Fitting a minibinder to a Georgenia anti-anti-sigma factor

The site on this anti-anti-sigma factor from Georgenia mixes exposed hydrophobic side chains with serines and charges of both signs. A binder has to cover the greasy patches without leaving their polar neighbours cut off from water and unpaired.

Target: MAAHSQLPQPAAGTVTLHVSPDRVRLILRGELDMLMKTELLDAVHEVVLHDVPVEVDVRDVTFMDSSVLAALSRLIQVSKERPVFISPPPVVRFLLDVTRIGELVDIVGTDGEPLEPSTAEQGSTGLPVREHAPGD

Starting minibinder: SDAYKYLDVIIEIDDILEEYYKNDEKMIEKAVELLKKKKDEYPDDKKVLKNIYDIFLTLFEIDIFRKHGDEKKTQELYDKLEEALLSVLNN

The predicted pose of the binder on its target:
């Protein structure tokens, strides 16, 4: 059983978009759902307009629904350089891995070092990796 | 690479789900039925594509039942997703 016996509440997920001449940065936090879709699509628009690299900081993401994953997929699709995903927690790494779209991005730690999805746990502690992971 | 094809499938699934996102039982059932039908159109050896459909079906159901306040069903679906996550990560 997961460590969360309570119903997941729609915690106010946030999207923070920073646009500069050098890059587009997204900072995603919390439980993301379709309410963030408009702001994520704004990021897609900015990437198309400015033709700059994109960084997506996902270190504080606790969940994302299918509409958010699809919006990130659109972001990957329009980016001419591989987007950088910063410190993906297990839930994000899983979604990138099982859809195989992680092959189209660079995954890095908080200091910018490359991480492999299955072995890069040093910087992403605090997310529920099942303590009884009978991988089993 | 098949990875770009997976992007296209994810976007297609989302377009289908947006059309049915009305939170009523008939629309939910139609969306689930359509996604299952599209999943079954793939041969069994297209495992990644079929897994994408299963993940989106489960995430879609979680969102619907969570927003309707059905705590019990929502928890059952989270448990199902976690089991699927653990299974895929160990392959």
């Amino acid at each position: 059983m997961a460590a969360h016996s309570q119903l997941p509440q729609p915690a106010a997920g946030t999207v923070t978009l920073h646009v500069s001449p050098d890059r587009v940065r997204l900072i995603l936090r919390g439980e993301l759902d379709m309410l963030m879709k408009t702001e994520l699509l704004d990021a897609v628009h900015e990437v198309v307009l400015h033709d700059v690299p994109v960084e997506v900081d996902v270190r504080d993401v606790t969940f994302m629904d299918s509409s958010v994953l699809a919006a990130l997929s659109r972001l990957i699709q329009v980016s001419k350089e591989r987007p950088v995903f910063i410190s993906p927690p297990p839930v994000v790494r899983f979604l990138l891995d099982v859809t195989r779209i992680g092959e189209l991005v660079d995954i890095v730690g908080t200091d910018g070092e490359p991480l492999e999805p299955s072995t890069a746990e040093q910087g992403s502690t605090g997310l529920p990796v099942r303590e009884h992971a009978p991988g089993d | 690479s098949d990875a770009y094809k997976y992007l296209d499938v994810i976007i297609e699934i989302d377009d289908i789900l947006e059309e049915y996102y009305k939170n009523d039982e008939k629309m939910i059932e139609k969306a689930v039925e359509l996604l299952k039908k599209k999943k079954d159109e793939y041969p069994d050896d297209k495992k990644v594509l079929k897994n994408i459909y299963d993940i989106f079906l489960t995430l879609f159901e979680i969102d619907i039942f969570r927003k309707h306040g059905d705590e019990k069903k929502t928890q059952e679906l989270y448990d199902k997703l976690e089991e699927a996550l653990l299974s895929v990560l160990n392959n």

Binder helix 1 lies along target A70, S73, Q77 and L104, its acids meeting target K37 and R74, while helices 3 and 4 reach target F63, S66, F94 and V98. All structures and effects on binding here are computed, not measured. Each round alters the baseline, the best design so far.

Round 1 is Y4->D/I10->V. Binder Y4 rests on target L104, and I10 on target A70, T99 and I101. With these changes, predicted affinity falls. D4 makes no steady contact and V10 touches target S73 instead, so lost hydrophobic cover is a plausible cause.

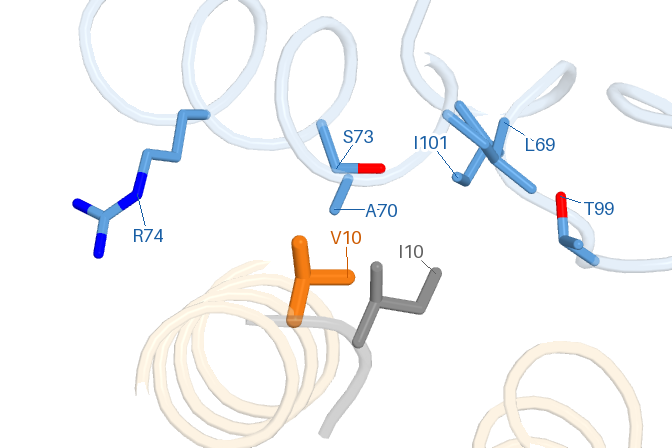
I10->V near target A70, S73, T99 and I101, with the old side chain gray, the new one orange and target residues blue. These views use one predicted model apiece and draw its polar contacts as dashes; the discussion ignores those that don't recur across predictions.

Round 2 is A3->Y/L17->N/D63->N. Binder A3 touches target E103 and L104, L17 grazes target S66, and D63 sits near the like charge of target D65. The variant's predicted affinity is roughly maintained. Y3 adds target R100 and N63 removes the repulsion, but packing lost elsewhere may offset both.

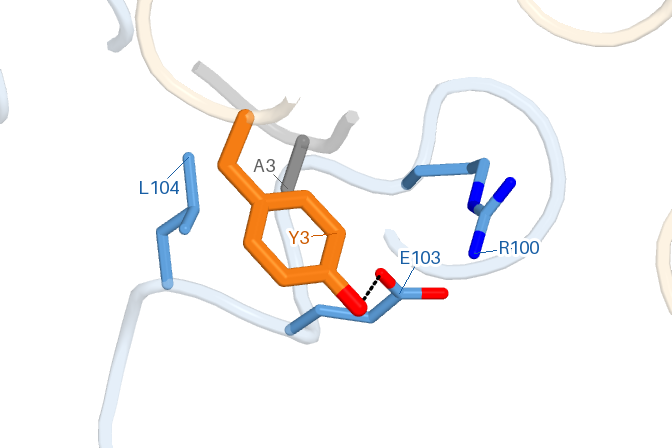
A3->Y beside target R100, E103 and L104.

Round 3 is Y6->R/T74->Y. Binder Y6 lies against target T99 and R100; T74 has no steady partner. The pair is predicted to be about neutral for binding. R6 bonds to the backbone of target R100 and pairs with target E103, but nearness to R100's positive charge may cancel the benefit.

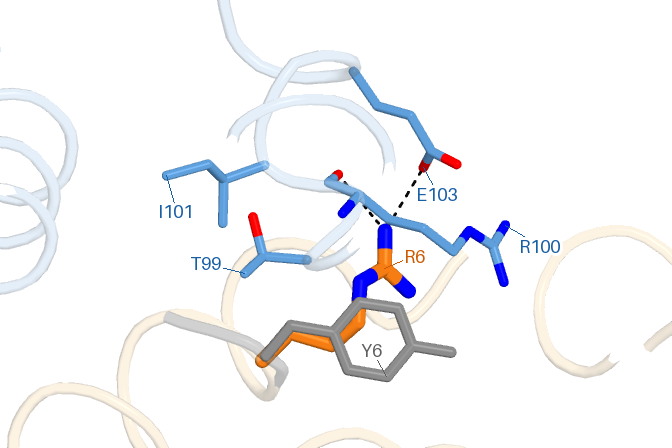
Y6->R beside target T99, R100 and E103.

Round 4 is I11->W/D79->F/L85->V. Binder I11 contacts target S73, R74 and Q77, D79 is free, and L85 meets target F94. Modelled binding comes out level with the baseline. W11 hydrogen-bonds to target S73, F79 finds target V129 and V85 adds target V98, while binder L7 loses packing, possibly an even trade.

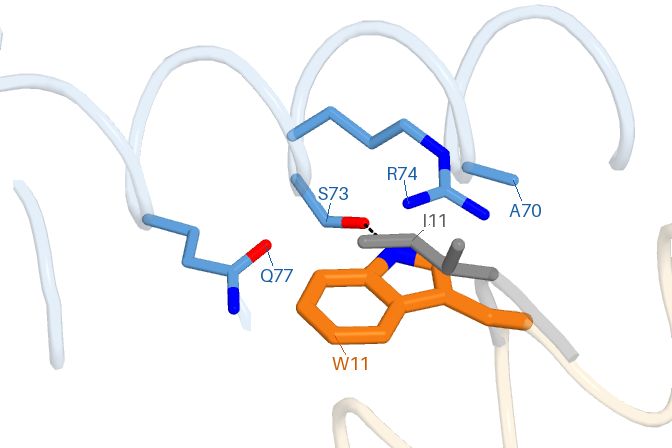
I11->W beside target S73, R74 and Q77.

Round 5, I52->S/Y78->K, replaces side chains touching target T99 and F63, respectively. The variant is expected to bind much like the baseline. Neither new residue holds a contact, which suggests the old contacts are dispensable.

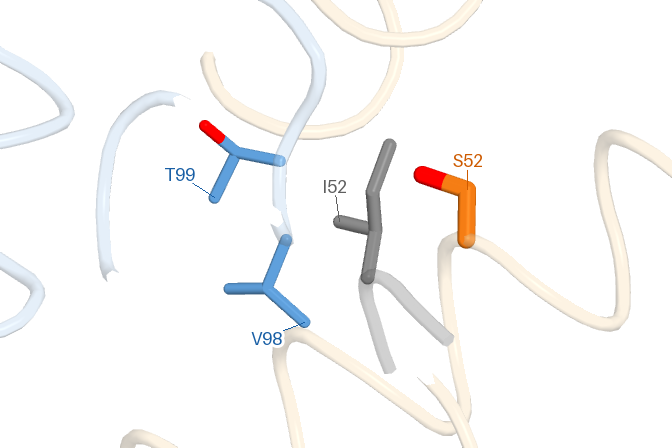
I52->S near target V98 and T99.

Round 6 is L7->M/E18->L/Q75->M. Binder L7 nestles among target S73, I76, Q77, I101 and L104, E18 pairs with target K37, and Q75 is free. When these go in, predicted affinity drops. M7 misses target I101 and L18 cannot keep the salt bridge; either could account for it.

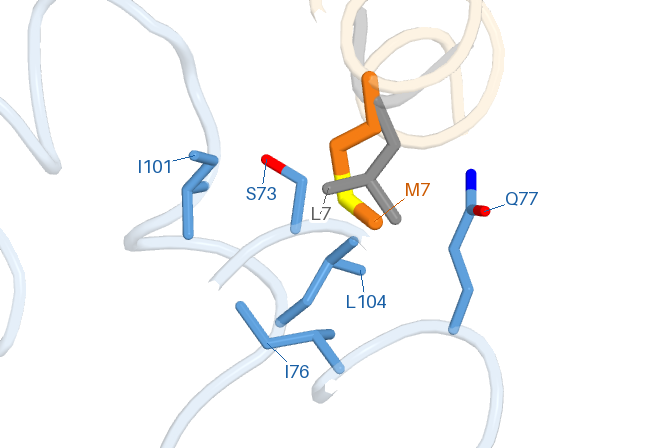
L7->M among target S73, I76, Q77, I101 and L104.

Round 7 is A3->L/E71->L/Y78->L. Binder A3 meets target E103 and L104, E71 has no partner, and Y78 touches target F63. Computed affinity is essentially unchanged. L3 adds target R100 and L78 lets go, again suggesting that the tyrosine matters little.

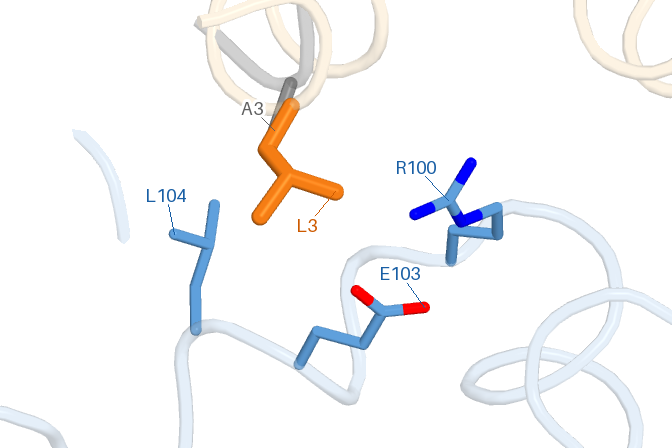
A3->L beside target R100, E103 and L104.

Round 8 is A3->L/L7->H/D15->R. Binder A3 and L7 share the patch around target L104, and D15 pairs with target R74. The set is predicted to be unfavorable. H7 bonds to target S73 but loses Q77 and I101, and R15 gives up the salt bridge. Since L3 is tolerated in round 7, these two are the likelier causes.

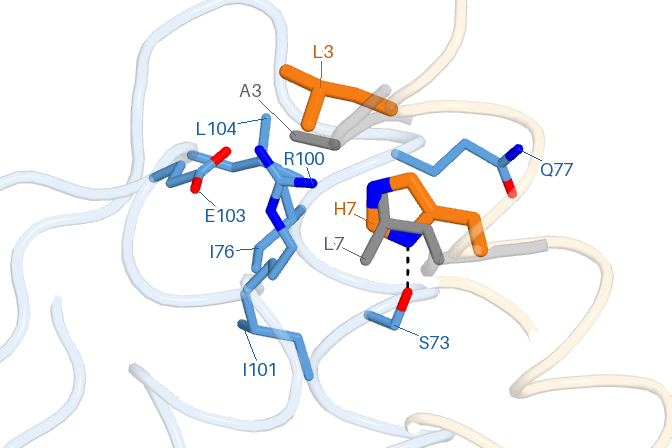
L7->H and A3->L near target S73, I76, E103 and L104.

Round 9 is I52->R/F56->D. Binder I52 touches target T99, and F56 covers target S66 and L69. The computed result is near parity, so the starting design remains the baseline. R52 bonds to the backbone of target T99, perhaps compensating for D56, which only brushes that residue.

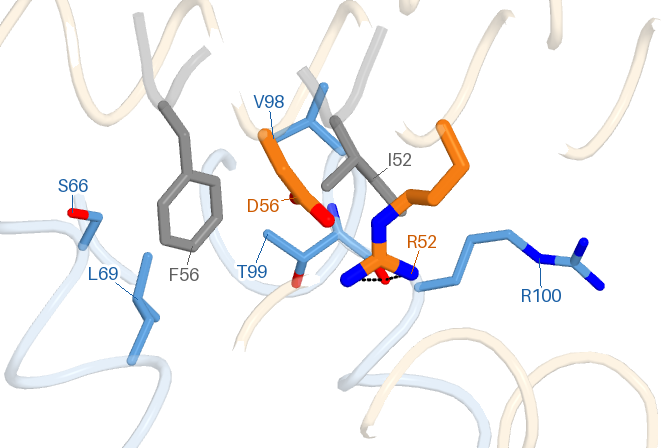
F56->D and I52->R near target S66, L69 and T99.

Round 10 is V48->D/E61->Y. Binder V48 leans on target R100; E61 has no steady contact. This variant is predicted to bind far more tightly and becomes the baseline. D48 forms a salt bridge with target R100, and in the shifted pose binder Y6 hydrogen-bonds to the same arginine. Charge pairing is the natural reading, though Y61, still without a steady contact, could act indirectly.

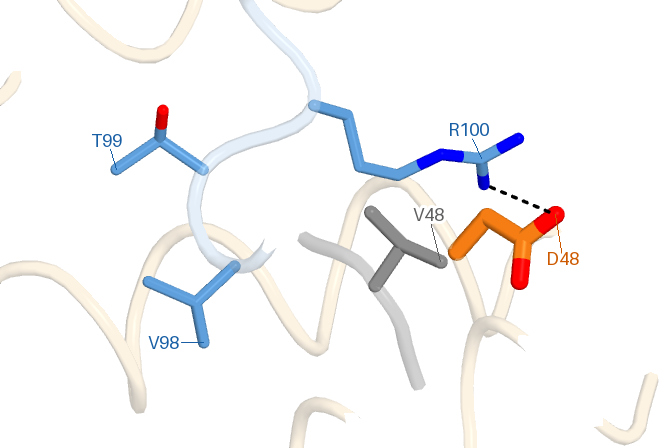
V48->D beside target V98, T99 and R100.

Round 11 is Y6->E/I10->N/L85->W. Binder Y6 now bonds to target R100, I10 touches target A70 and I101, and L85 meets target F94, D97, V98 and L127. With these in place, predicted affinity falls sharply. E6 pairs with target R100 but approaches the acidic E103, N10 swaps its packing for a bond to target S73, and W85 loses target L127. Position 10 is suspect, given round 1, but neither round isolates it.

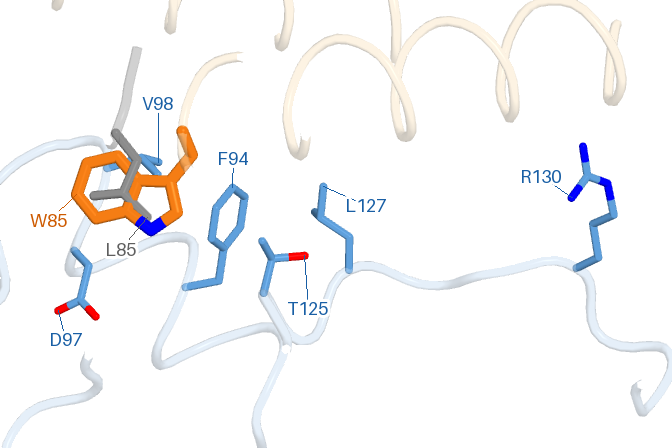
L85->W near target F94, D97, V98 and L127.

Round 12 is Y4->K/K5->A. Binder Y4 rests on target L104, and K5 is free. Predicted affinity is about maintained. Neither replacement holds the target, so the tyrosine ring seems unnecessary, and the loss in round 1 more likely reflects the added acid or V10.

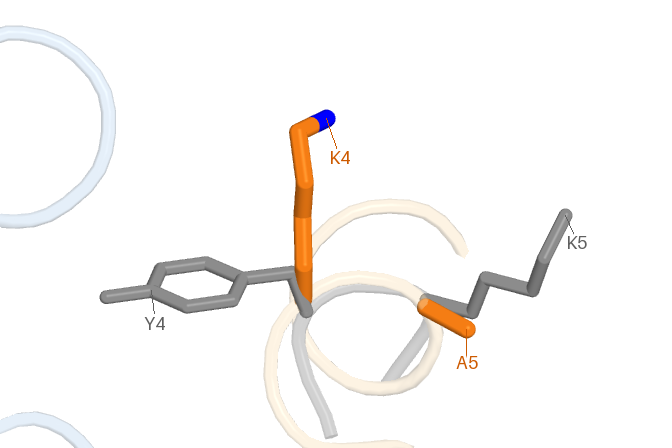
Y4->K and K5->A, with the old binder laid onto the new pose and no target residue close enough to draw.

Round 13 is D8->A/R66->K. Binder D8 hydrogen-bonds to target Q77, while R66 pairs with target E31 and lies against target F63. The combination is modelled as unfavorable. A8 loses the bond, and K66 keeps the salt bridge without the packing. Either loss could be responsible.

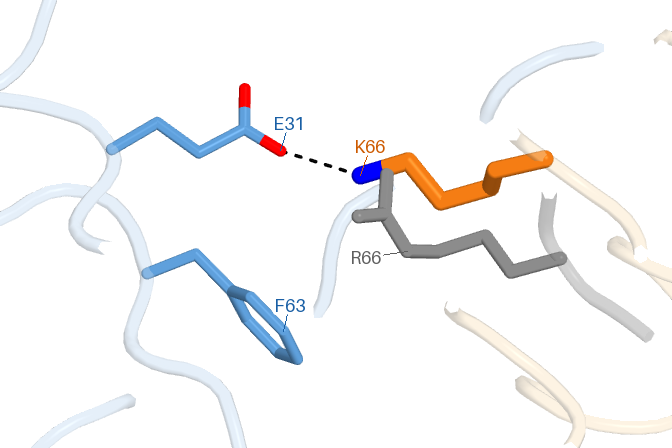
R66->K beside target E31 and F63.

Round 14 is Y6->Q/L7->W. Binder Y6 bonds to target R100, and L7 sits among target S73, I76, Q77 and L104. Predicted binding shows a large loss against the baseline. Q6 gives up the hydrogen bond, W7 loses target I76 and L104, and binder Y4, D8 and I10 shed contacts too. Tryptophan may be too bulky to let helix 1 settle.

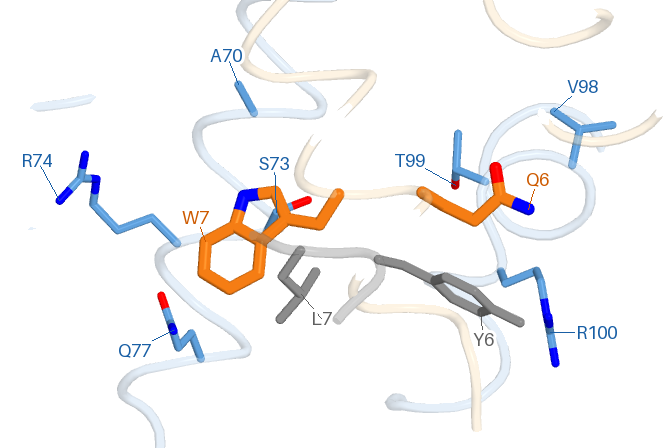
L7->W and Y6->Q near target S73, Q77 and R100.

Round 15 is D14->Q/F56->N/L89->E. Binder D14 pairs with target K37 and touches A70, F56 covers target S66, L69 and T99, and L89 grazes target T119. The variant is expected to bind about as well as the baseline. N56 and E89 make little or no contact, but Q14 hydrogen-bonds to target S66 and packs around it, which may compensate.

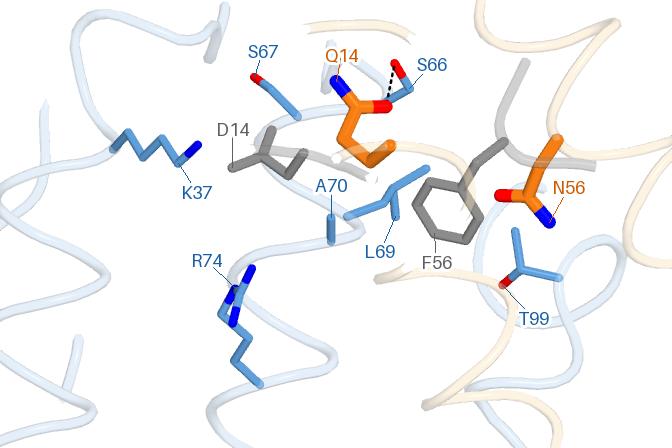
D14->Q and F56->N near target K37, S66, L69 and A70.

Round 16 is Y4->R/N51->D/F60->S. Binder Y4 touches target L104, N51 is free, and F60 skims target S66. With these changes, predicted affinity rises, and all three are kept. R4 bonds to the backbone of target I76 and Q77 while retaining L104, S60 bonds to target S66, and D51 stays free. The new hydrogen bonds plausibly explain the gain, although the pose shifts and binder D48 loses its salt bridge.

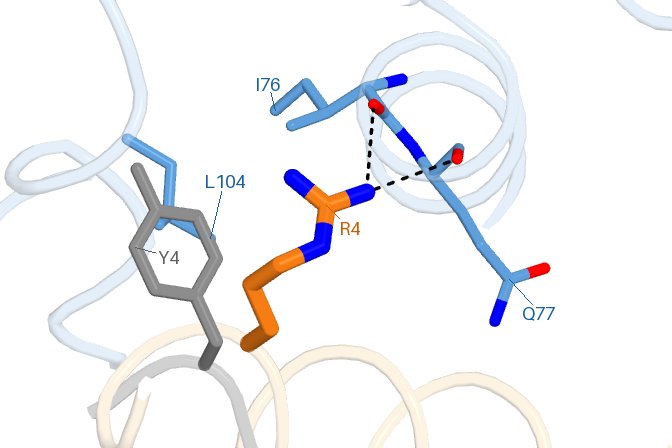
Y4->R near target I76, Q77 and L104, with the old binder laid onto the new pose.

The best design carries Y4->R/V48->D/N51->D/F60->S/E61->Y. It is predicted to bind far better than the start, with a confidently modelled interface.

Final sequence: SDARKYLDVIIEIDDILEEYYKNDEKMIEKAVELLKKKKDEYPDDKKDLKDIYDIFLTLSYIDIFRKHGDEKKTQELYDKLEEALLSVLNN

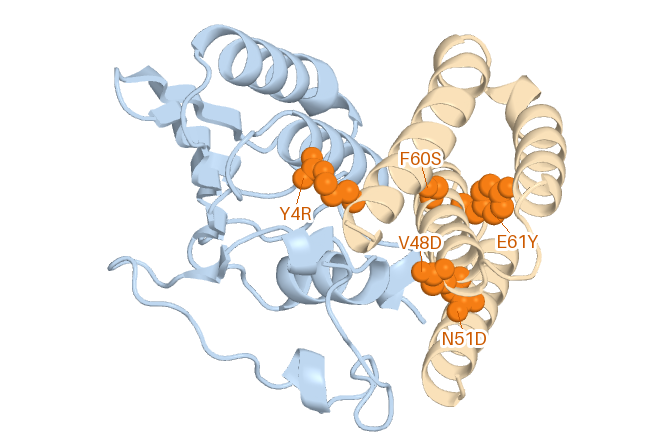
The final complex, target pale blue and binder pale orange, with side chains that differ from the start as orange spheres.

The predictions favor a helix 1 with medium-sized aliphatic side chains at its centre: L7 among target I76, I101 and L104, and I10 against target A70. Every variant that alters either fares worse, though always alongside other changes. Around them, the favored design supplies polar partners: R4 for the target backbone, Y6 for target R100, D8 for target Q77, and acids at 15 and 18 for target R74 and K37.

On helix 3, the predictions favor a small hydrogen-bonding residue at 60 facing target S66, and arginine at 66 against target F63. An acid at 48 accompanies the largest gain, but its salt bridge is absent from the final pose. Binder positions 3, 52, 56 and 78 appear tolerant. The changes to avoid, as modelled, are bulky or polar residues at 7, smaller or polar ones at 10, and probably removal of the acids at 8, 15 and 18.